# Designing a minibinder for a formyltransferase family protein

The target is a formyltransferase family protein from Pseudomonadota.

Target sequence: MSKLRAILLMPPALGASAIKLAAEAGVALEAQIVNDLDALKKAHEKKSDLLLSFGTGVIVPPAILDLPGLLALNVHAASPAYPGRDPHHFAVYDGAKEYGATMHCMTARVDAGPIVDVELFEVPPHATPATLLESANLAGLVLVKRLFDGLRDGNTPTRLDSISWGTRKSTRRMFLEMCRVDSTMSLDEFNRRLRATGMPGYNNVYVELHGRRFYIEGQQ

Starting binder sequence: LKKEILEYMKKLKNPSEKRFFKLMKELEDFKKKNKNDIIGDQAFLLFFQTVKYLLVRLENGKITFEDMRAELKIAFKLIKKIFKS

A model of the two together, with the target as the first chain:
């Protein structure tokens, strides 16, 4: 098997894991780990076979995605029902019964490329956004392992026609609205928002008065 | 997983605490059998961060040992898939 030239658009720790998974699969990988747009553009100056994105906010330019022969994939740390930003918060708010990670093609439409693989798990009672995110990242590593096992065997990922993205594409604005509370809100809705927006080290819940936001202390 | 955390858990007396300790021991045994696997460091790092977070919530009365066990069973199942050849 000839060497596969890869750009790993991801944090260094995830990139190291991806390289190890490729090696364990027996894939001869020539990889560059990049985590910002400038580094991506420089790495892209050499022709690549694979662009794999995981755990990044970098928007890949269409000119890169349109290159012939490039397999461009992203790992989204959510099940297909949760396209968009901050999906773990929306899954908790909804009381989702399953969650996971989704591997999909990257297209000029940043959030909605064809789905090629999914790893799902049942959501346990009292799940938090933090635990869903961490378990989704583990599910993402399972997908990366399957990617390289498949590439070893000469199998290029193909679209799963039976699986489609959910219709609600979450945005930062939608998350900020989830964080808003006021005195007209029922206790049940208040507690629902408190649970769904909680993250260690963050105070996300706020009230708005005269165009200013006043954030909760000690949300956890 | 830190050695002092495991020794503290051995002092736990009720059945849900014992079931949790059994799960943690199964994880440590699995880690020993796969000690040459490099990906295990990142996956176990994510797992231990989860354990640490859940222990704080348990100590603050926000969750039960059964809640914590349910969360950790999910993570352990995923870790086993990562190491499965």
């Amino acid at each position: 098997m000839s060497k596969l030239r890869a750009i790993l658009l991801m944090p260094p720790a995830l990139g190291a894991s991806a390289i190890k998974l490729a090696a364990e699969a027996g894939v001869a990988l020539e990889a560059q780990i990049v985590n910002d747009l400038d580094a991506l553009k420089k790495a892209h100056e050499k022709k690549s076979d694979l662009l794999l994105s995981f755990g990044t906010g970098v928007i890949v330019p269409p000119a890169i995605l349109d290159l012939p022969g490039l397999l461009a994939l992203n790992v989204h740390a959510a099940s297909p029902a949760y396209p968009g930003r901050d999906p773990h918060h929306f899954a908790v708010y909804d009381g989702a019964k399953e969650y996971g990670a989704t591997m999909h093609c990257m297209t000029a439409r940043v959030d909605a490329g064809p789905i090629v693989d999914v790893e799902l798990f049942e959501v346990p009672p009292h799940a938090t956004p933090a635990t869903l995110l961490e378990s989704a990242n583990l599910a993402g590593l399972v997908l990366v392992k399957r990617l390289f096992d498949g590439l070893r065997d000469g199998n290029t990922p193909t679209r799963l026609d039976s699986i489609s993205w959910g219709t609600r594409k979450s945005t930062r604005r939608m998350f900020l609205e989830m964080c808003r509370v006021d005195s007209t809100m029922s206790l049940d809705e208040f507690n629902r928002r408190l649970r769904a927006t909680g993250m260690p080290g963050y105070n996300n819940v706020y009230v708005e008065l005269h165009g200013r936001r006043f954030y909760i202390e000690g949300q956890q | 997983l830190k050695k002092e955390i495991l020794e503290y858990m051995k002092k736990l007396k009720n059945p849900s605490e014992k079931r949790f300790f059994k799960l943690m021991k199964e994880l440590e045994d699995f880690k020993k059998k796969n000690k040459n696997d490099i990906i295990g460091d990142q996956a176990f790092l994510l797992f231990f961060q989860t354990v640490k977070y859940l222990l704080v919530r348990l100590e603050n009365g926000k969750i039960t040992f059964e809640d914590m066990r349910a969360e950790l069973k999910i993570a352990f199942k995923l870790i086993k898939k990562i190491f499965k050849s």

Every structure and outcome here is computed, and none comes from measurement.

## Binder helix 3 and its surroundings

What happens when the binder changes L to V at position 46, T to I at position 50 and L to N at position 78? L46 rests on target L138, T50 hydrogen-bonds to target E134, and L78, in helix 4, touches target E119, F121, S135, L138 and A139.

Computed binding goes up, and this mutant becomes the reference, the best design so far. The binder shifts: V46 meets target E134 and L138, I50 covers target T131, and N78 touches target F121 while hydrogen-bonding to the backbone of E122. That bond may help position helix 4, but no single mutation can take the credit.

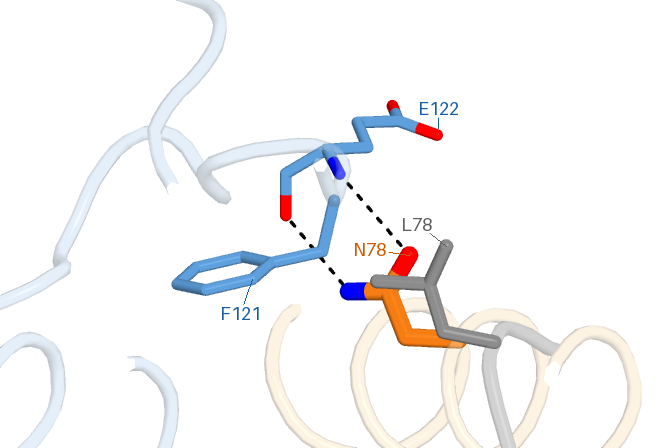
L to N at position 78 near target F121 and E122, with the old binder overlaid on the new pose (old side chain gray, new orange, target blue). The close-ups each come from a single predicted structure, whose polar contacts are dashed; the text goes by what most predictions agree on, which may be fewer bonds.

How does the binder fare with I to F at position 38, Q to L at position 42 and Q to Y at position 49? I38 lies against target K20, L21 and E24, Q42 against target L141, and Q49 against target E134.

Computed binding holds level, and the reference stays. F38 reaches target S17, L42 only grazes the target, and Y49 still meets target E134. Extra hydrophobic bulk appears to add little.

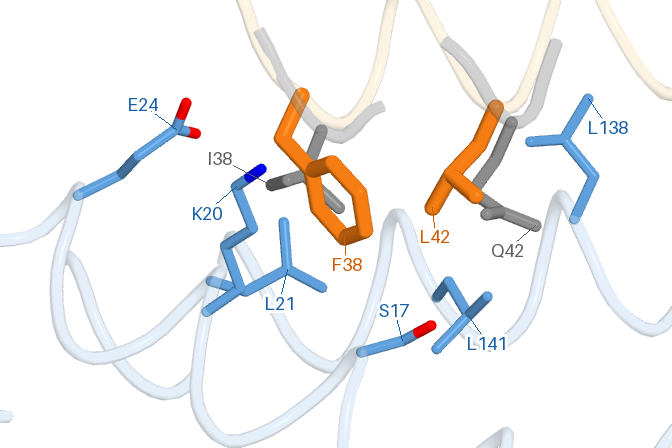
I to F at position 38 and Q to L at position 42, with target S17, K20, L21, E24, L138 and L141.

What about I to L at position 38 with Q to K at position 49? The old side chains touch the target's K20 helix and E134, respectively.

The modelled interface is about as good as before, so neither mutation is kept. L38 preserves a backbone hydrogen bond to target E24. K49 forms a salt bridge with target E134, though this pairing of opposite charges brings no evident net gain.

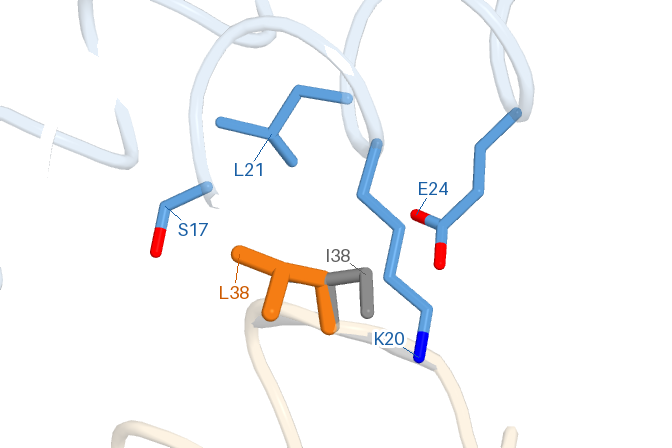
I to L at position 38, beside target S17, K20, L21 and E24.

## Binder helix 4 and the target's H126 loop

What follows from I to T at position 50, D to V at position 67 and E to N at position 71? I50 touches target T131, and D67 hydrogen-bonds to target H126. E71 lies along target P124 to H126, hydrogen-bonding to the backbone of H126 and A127.

Computed binding goes down. T50 has no lasting contact, V67 touches target H126 without a hydrogen bond, and N71 bonds to the backbone of target P125 instead. Lost packing and altered loop bonds could both contribute.

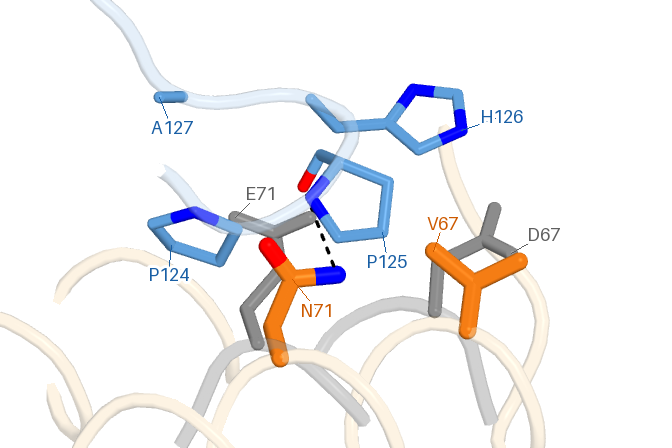
E to N at position 71 and D to V at position 67, along target P124 to A127.

What is the effect of Q to G at position 49, E to K at position 71 and N to D at position 78? Q49 touches target E134, while E71 and N78 bond to the target backbone, E71 at H126 and A127 and N78 at E122.

The modelled interface deteriorates sharply. The binder cannot be placed reliably, so its new contacts are unknown. Charge changes at two backbone-binding positions are plausible causes, as is glycine's tendency to loosen helices.

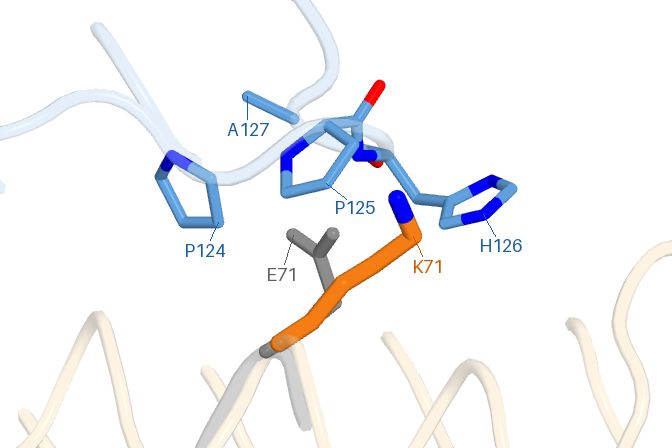
E to K at position 71, overlaid on the reference pose near target P124 to A127.

How do Y to D at position 53, D to Q at position 67 and E to D at position 71 play out? Y53 touches target A130, T131 and P200 and hydrogen-bonds to E134. Binder D67 and E71 both bond to the target's H126 loop.

There is little change in computed binding, and the reference stands. D53 touches only target T131, Q67 rests on target H126, and D71 hydrogen-bonds to that histidine, including its backbone. Binder R57 gains a bond to the same backbone. These loop bonds may offset the missing ring.

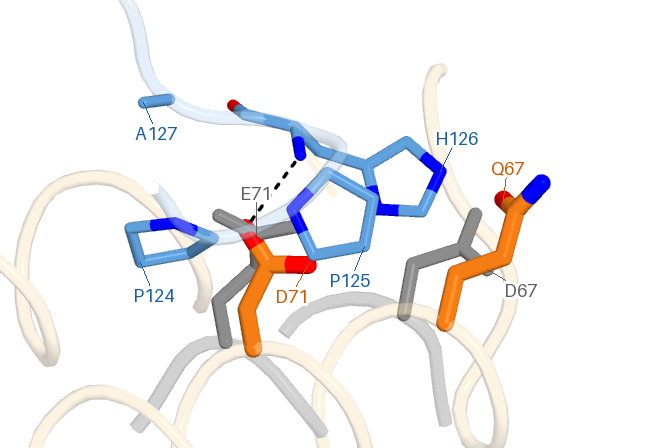
E to D at position 71 and D to Q at position 67, with target P124 to A127.

What comes of E to V at position 71, N to I at position 78 and I to W at position 82? E71 and N78 hydrogen-bond to the target backbone, and I82 sits against target L138 and V142.

Computed binding goes down steeply, leaving no trustworthy pose to inspect. Valine and isoleucine side chains cannot form hydrogen bonds, which may explain the loss, though the large tryptophan could also crowd the interface.

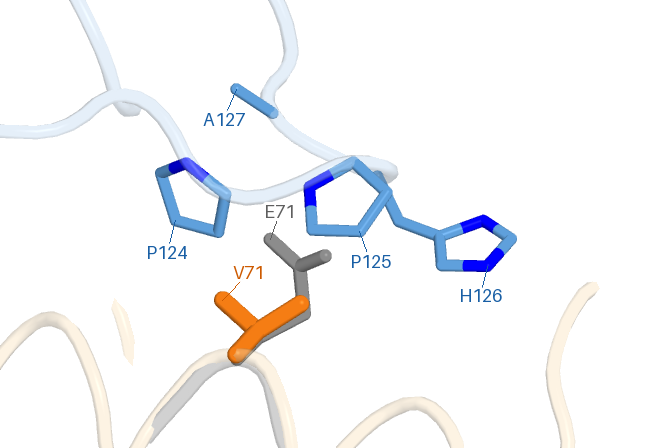
E to V at position 71, superimposed on the reference pose beside target P124 to A127.

And if A to S at position 43 accompanies E to K at position 71? A43 touches target L138, and E71 holds the backbone of target H126 and A127.

The result is a large deterioration of the modelled interface, again with no dependable placement. Backbone NH groups need a hydrogen-bond acceptor, which glutamate supplies and lysine's side chain does not. That is a likely cause, although serine's share is unknown.

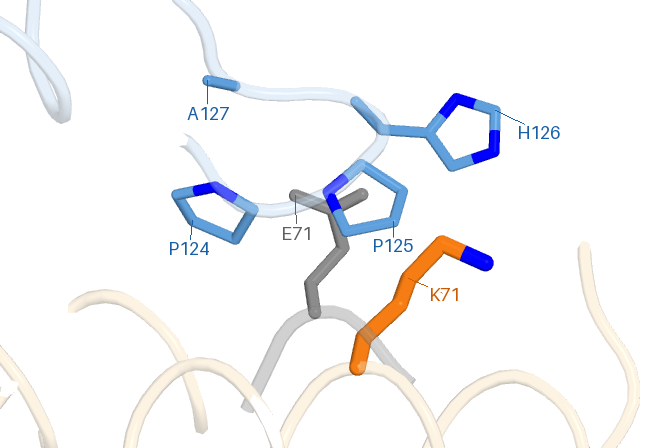
E to K at position 71, with target P124 to A127.

## Around the target's K20 helix

How does the model respond to N to D at position 36 and I to L at position 38? N36, in a binder loop, has no regular target partner, while I38 contacts target K20, L21 and E24.

Computed binding is essentially unchanged, and the mutant is set aside. D36 also lacks a steady partner, and L38 touches target S17, K20 and L21. This patch seems to accept different hydrophobic shapes.

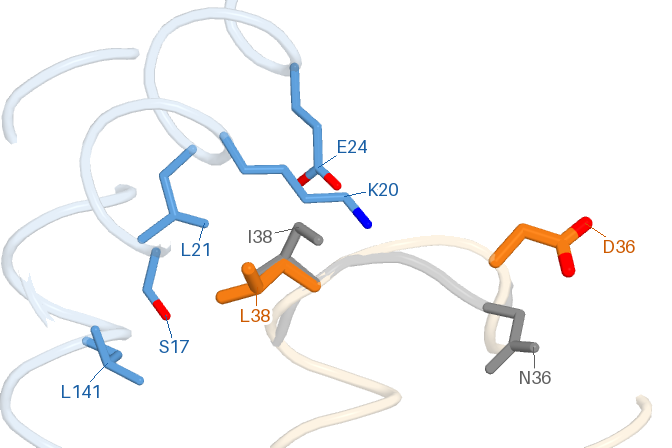
I to L at position 38 and N to D at position 36, with target S17, K20, L21, E24 and L141.

Where do I to V at position 38, Y to F at position 53 and E to K at position 71 lead? I38 rests on the target's K20 helix, Y53 bonds to target E134, and E71 bonds to the target's H126 loop.

The modelled interface deteriorates greatly. V38 retains the old contacts, but F53 touches only target T128, and K71 meets target P125 and H126 without the backbone bonds. Every mutant with K71 has fared far worse, which implicates the lysine without isolating it.

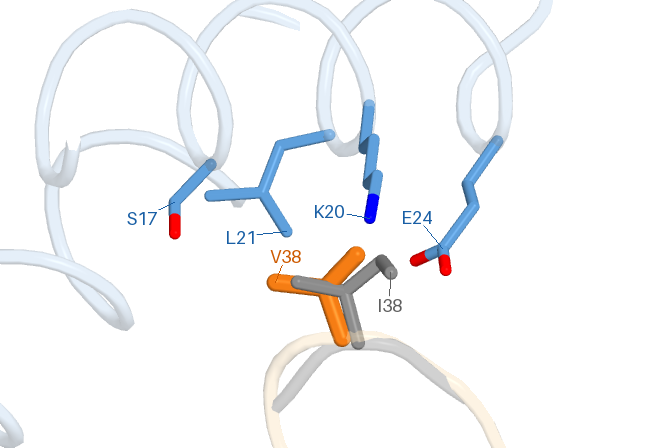
I to V at position 38, against target S17, K20, L21 and E24.

## Target E134, T128 and the adjoining loop

What do M to I at position 9 and Q to K at position 49 do? M9, in binder helix 1, makes no consistent target contact, and Q49 touches target E134.

The modelled interface improves, and both mutations enter the reference. K49 makes a salt bridge with target E134, binder N78 adds packing against target E122, and I9 stays off the interface. The same bridge brought no gain alongside L38, so I9 may contribute indirectly; the contacts do not show how.

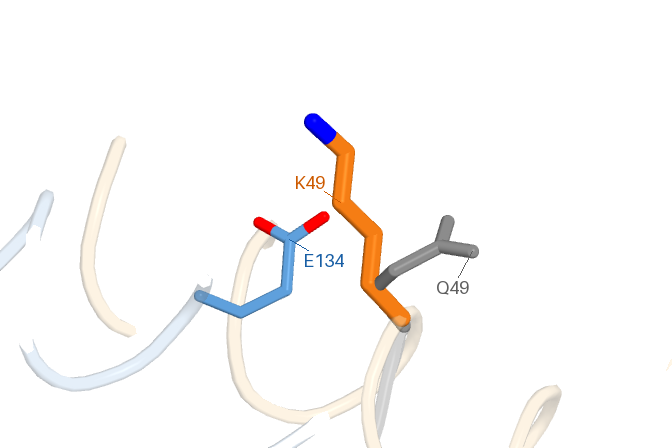
Q to K at position 49, next to target E134.

What happens with K to S at position 35, D to S at position 37 and R to Q at position 57? K35 has no stable target contact, and D37 lies near the similarly charged target E24. R57 leans on target T128, close to the positive target R195.

Computed binding goes down, despite the removal of like-charge pairings. S37 and Q57 only brush the target, and binder Y53 loses its hold on target E134. The lost contacts may outweigh any relief from repulsion.

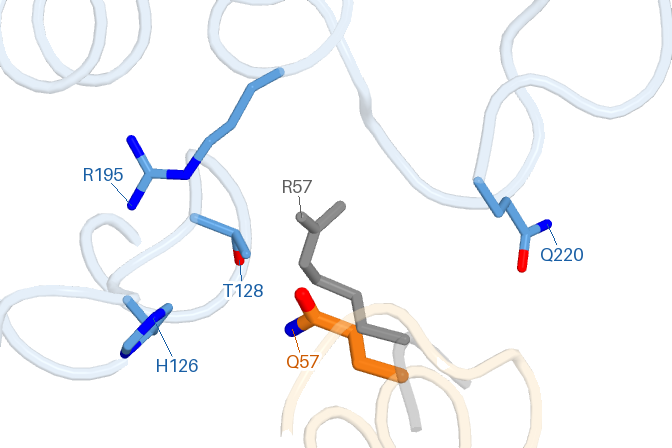
R to Q at position 57, with target H126, T128, R195 and Q220.

How does R to Q at position 57 fare with E to D at position 71? R57 contacts target T128, and E71 bonds to the backbone of target H126 and A127.

Here the modelled interface deteriorates. D71 preserves those backbone bonds, whereas Q57 scarcely reaches target H126 and T128, making the loss of arginine the likelier cause.

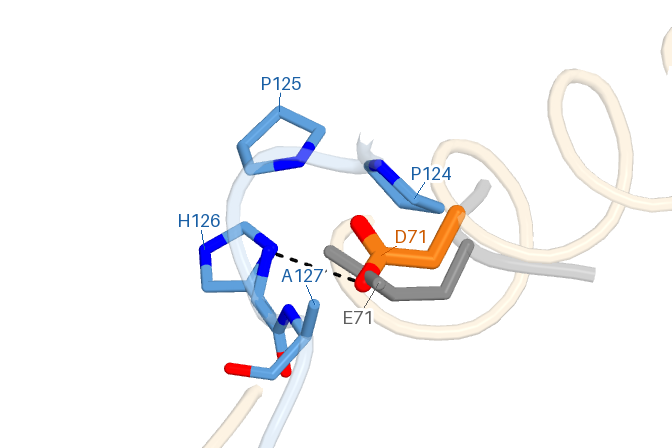
E to D at position 71, beside target P124 to A127.

What if I to L at position 38 joins E to D at position 71? I38 touches target K20, L21 and E24, and E71 lies along the target's H126 loop.

Computed binding stays about level, so the reference is retained. L38 sits on target S17, K20 and L21, and D71 keeps the loop's backbone bonds. The shorter acid seems sufficient, which strengthens the case against Q57 in the previous mutant.

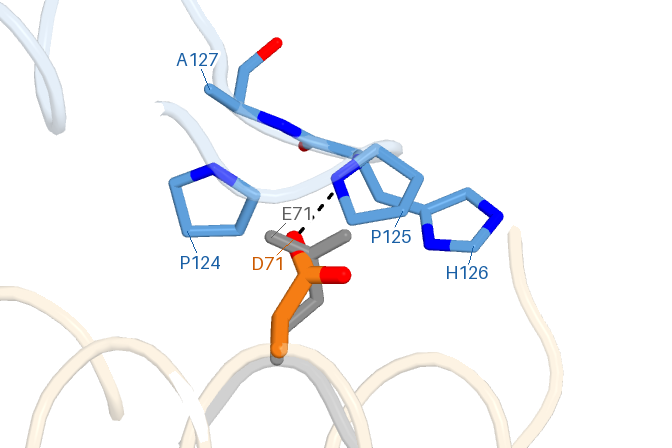
E to D at position 71, shown with target P124, P125, H126 and A127.

What results from R to Q at position 57 with F to P at position 65? R57 rests on target T128, while F65, in binder helix 4, has no persistent target contact.

Computed binding goes down. Q57 still touches target T128 and binder D67 gains a hydrogen bond to target H126, though binder E71 loses contact with target P125. These changes explain little. Proline may disturb the helix, but all the Q57 mutants share a decline.

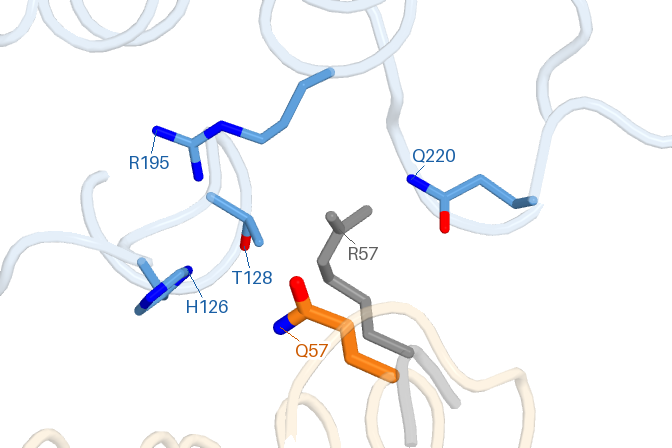
R to Q at position 57, near target H126, T128, R195 and Q220.

## The interface as a whole

The best design carries M to I at position 9, L to V at position 46, Q to K at position 49, T to I at position 50 and L to N at position 78. Its computed binding is far above that of the starting binder, and its interface is predicted with confidence.

Final binder sequence: LKKEILEYIKKLKNPSEKRFFKLMKELEDFKKKNKNDIIGDQAFLVFFKIVKYLLVRLENGKITFEDMRAELKIAFKNIKKIFKS

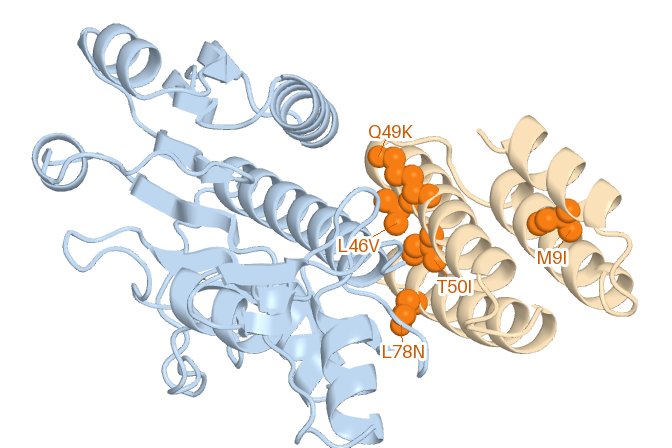
The final complex, with the target pale blue, the binder pale orange and side chains that differ from the start as orange spheres.

On binder helix 4, the predictions favor side chains that hydrogen-bond to the target backbone: an acid, E or D, at position 71 for target H126 and A127 and, less certainly, N at position 78 for target E122.

On helix 3, they favor R at position 57 beside target T128, and a combination of hydrophobic V46 and I50 against target L138 and T131 with positive K49 opposite target E134. Binder I39 and I82 add hydrophobic contact around target V142. Binder position 38 appears to tolerate I, L or F.

The mutations to avoid, although each appears only in combination, are K or V at binder position 71, Q at position 57 and, more tentatively, N at position 71 and proline or glycine within the contacting helices.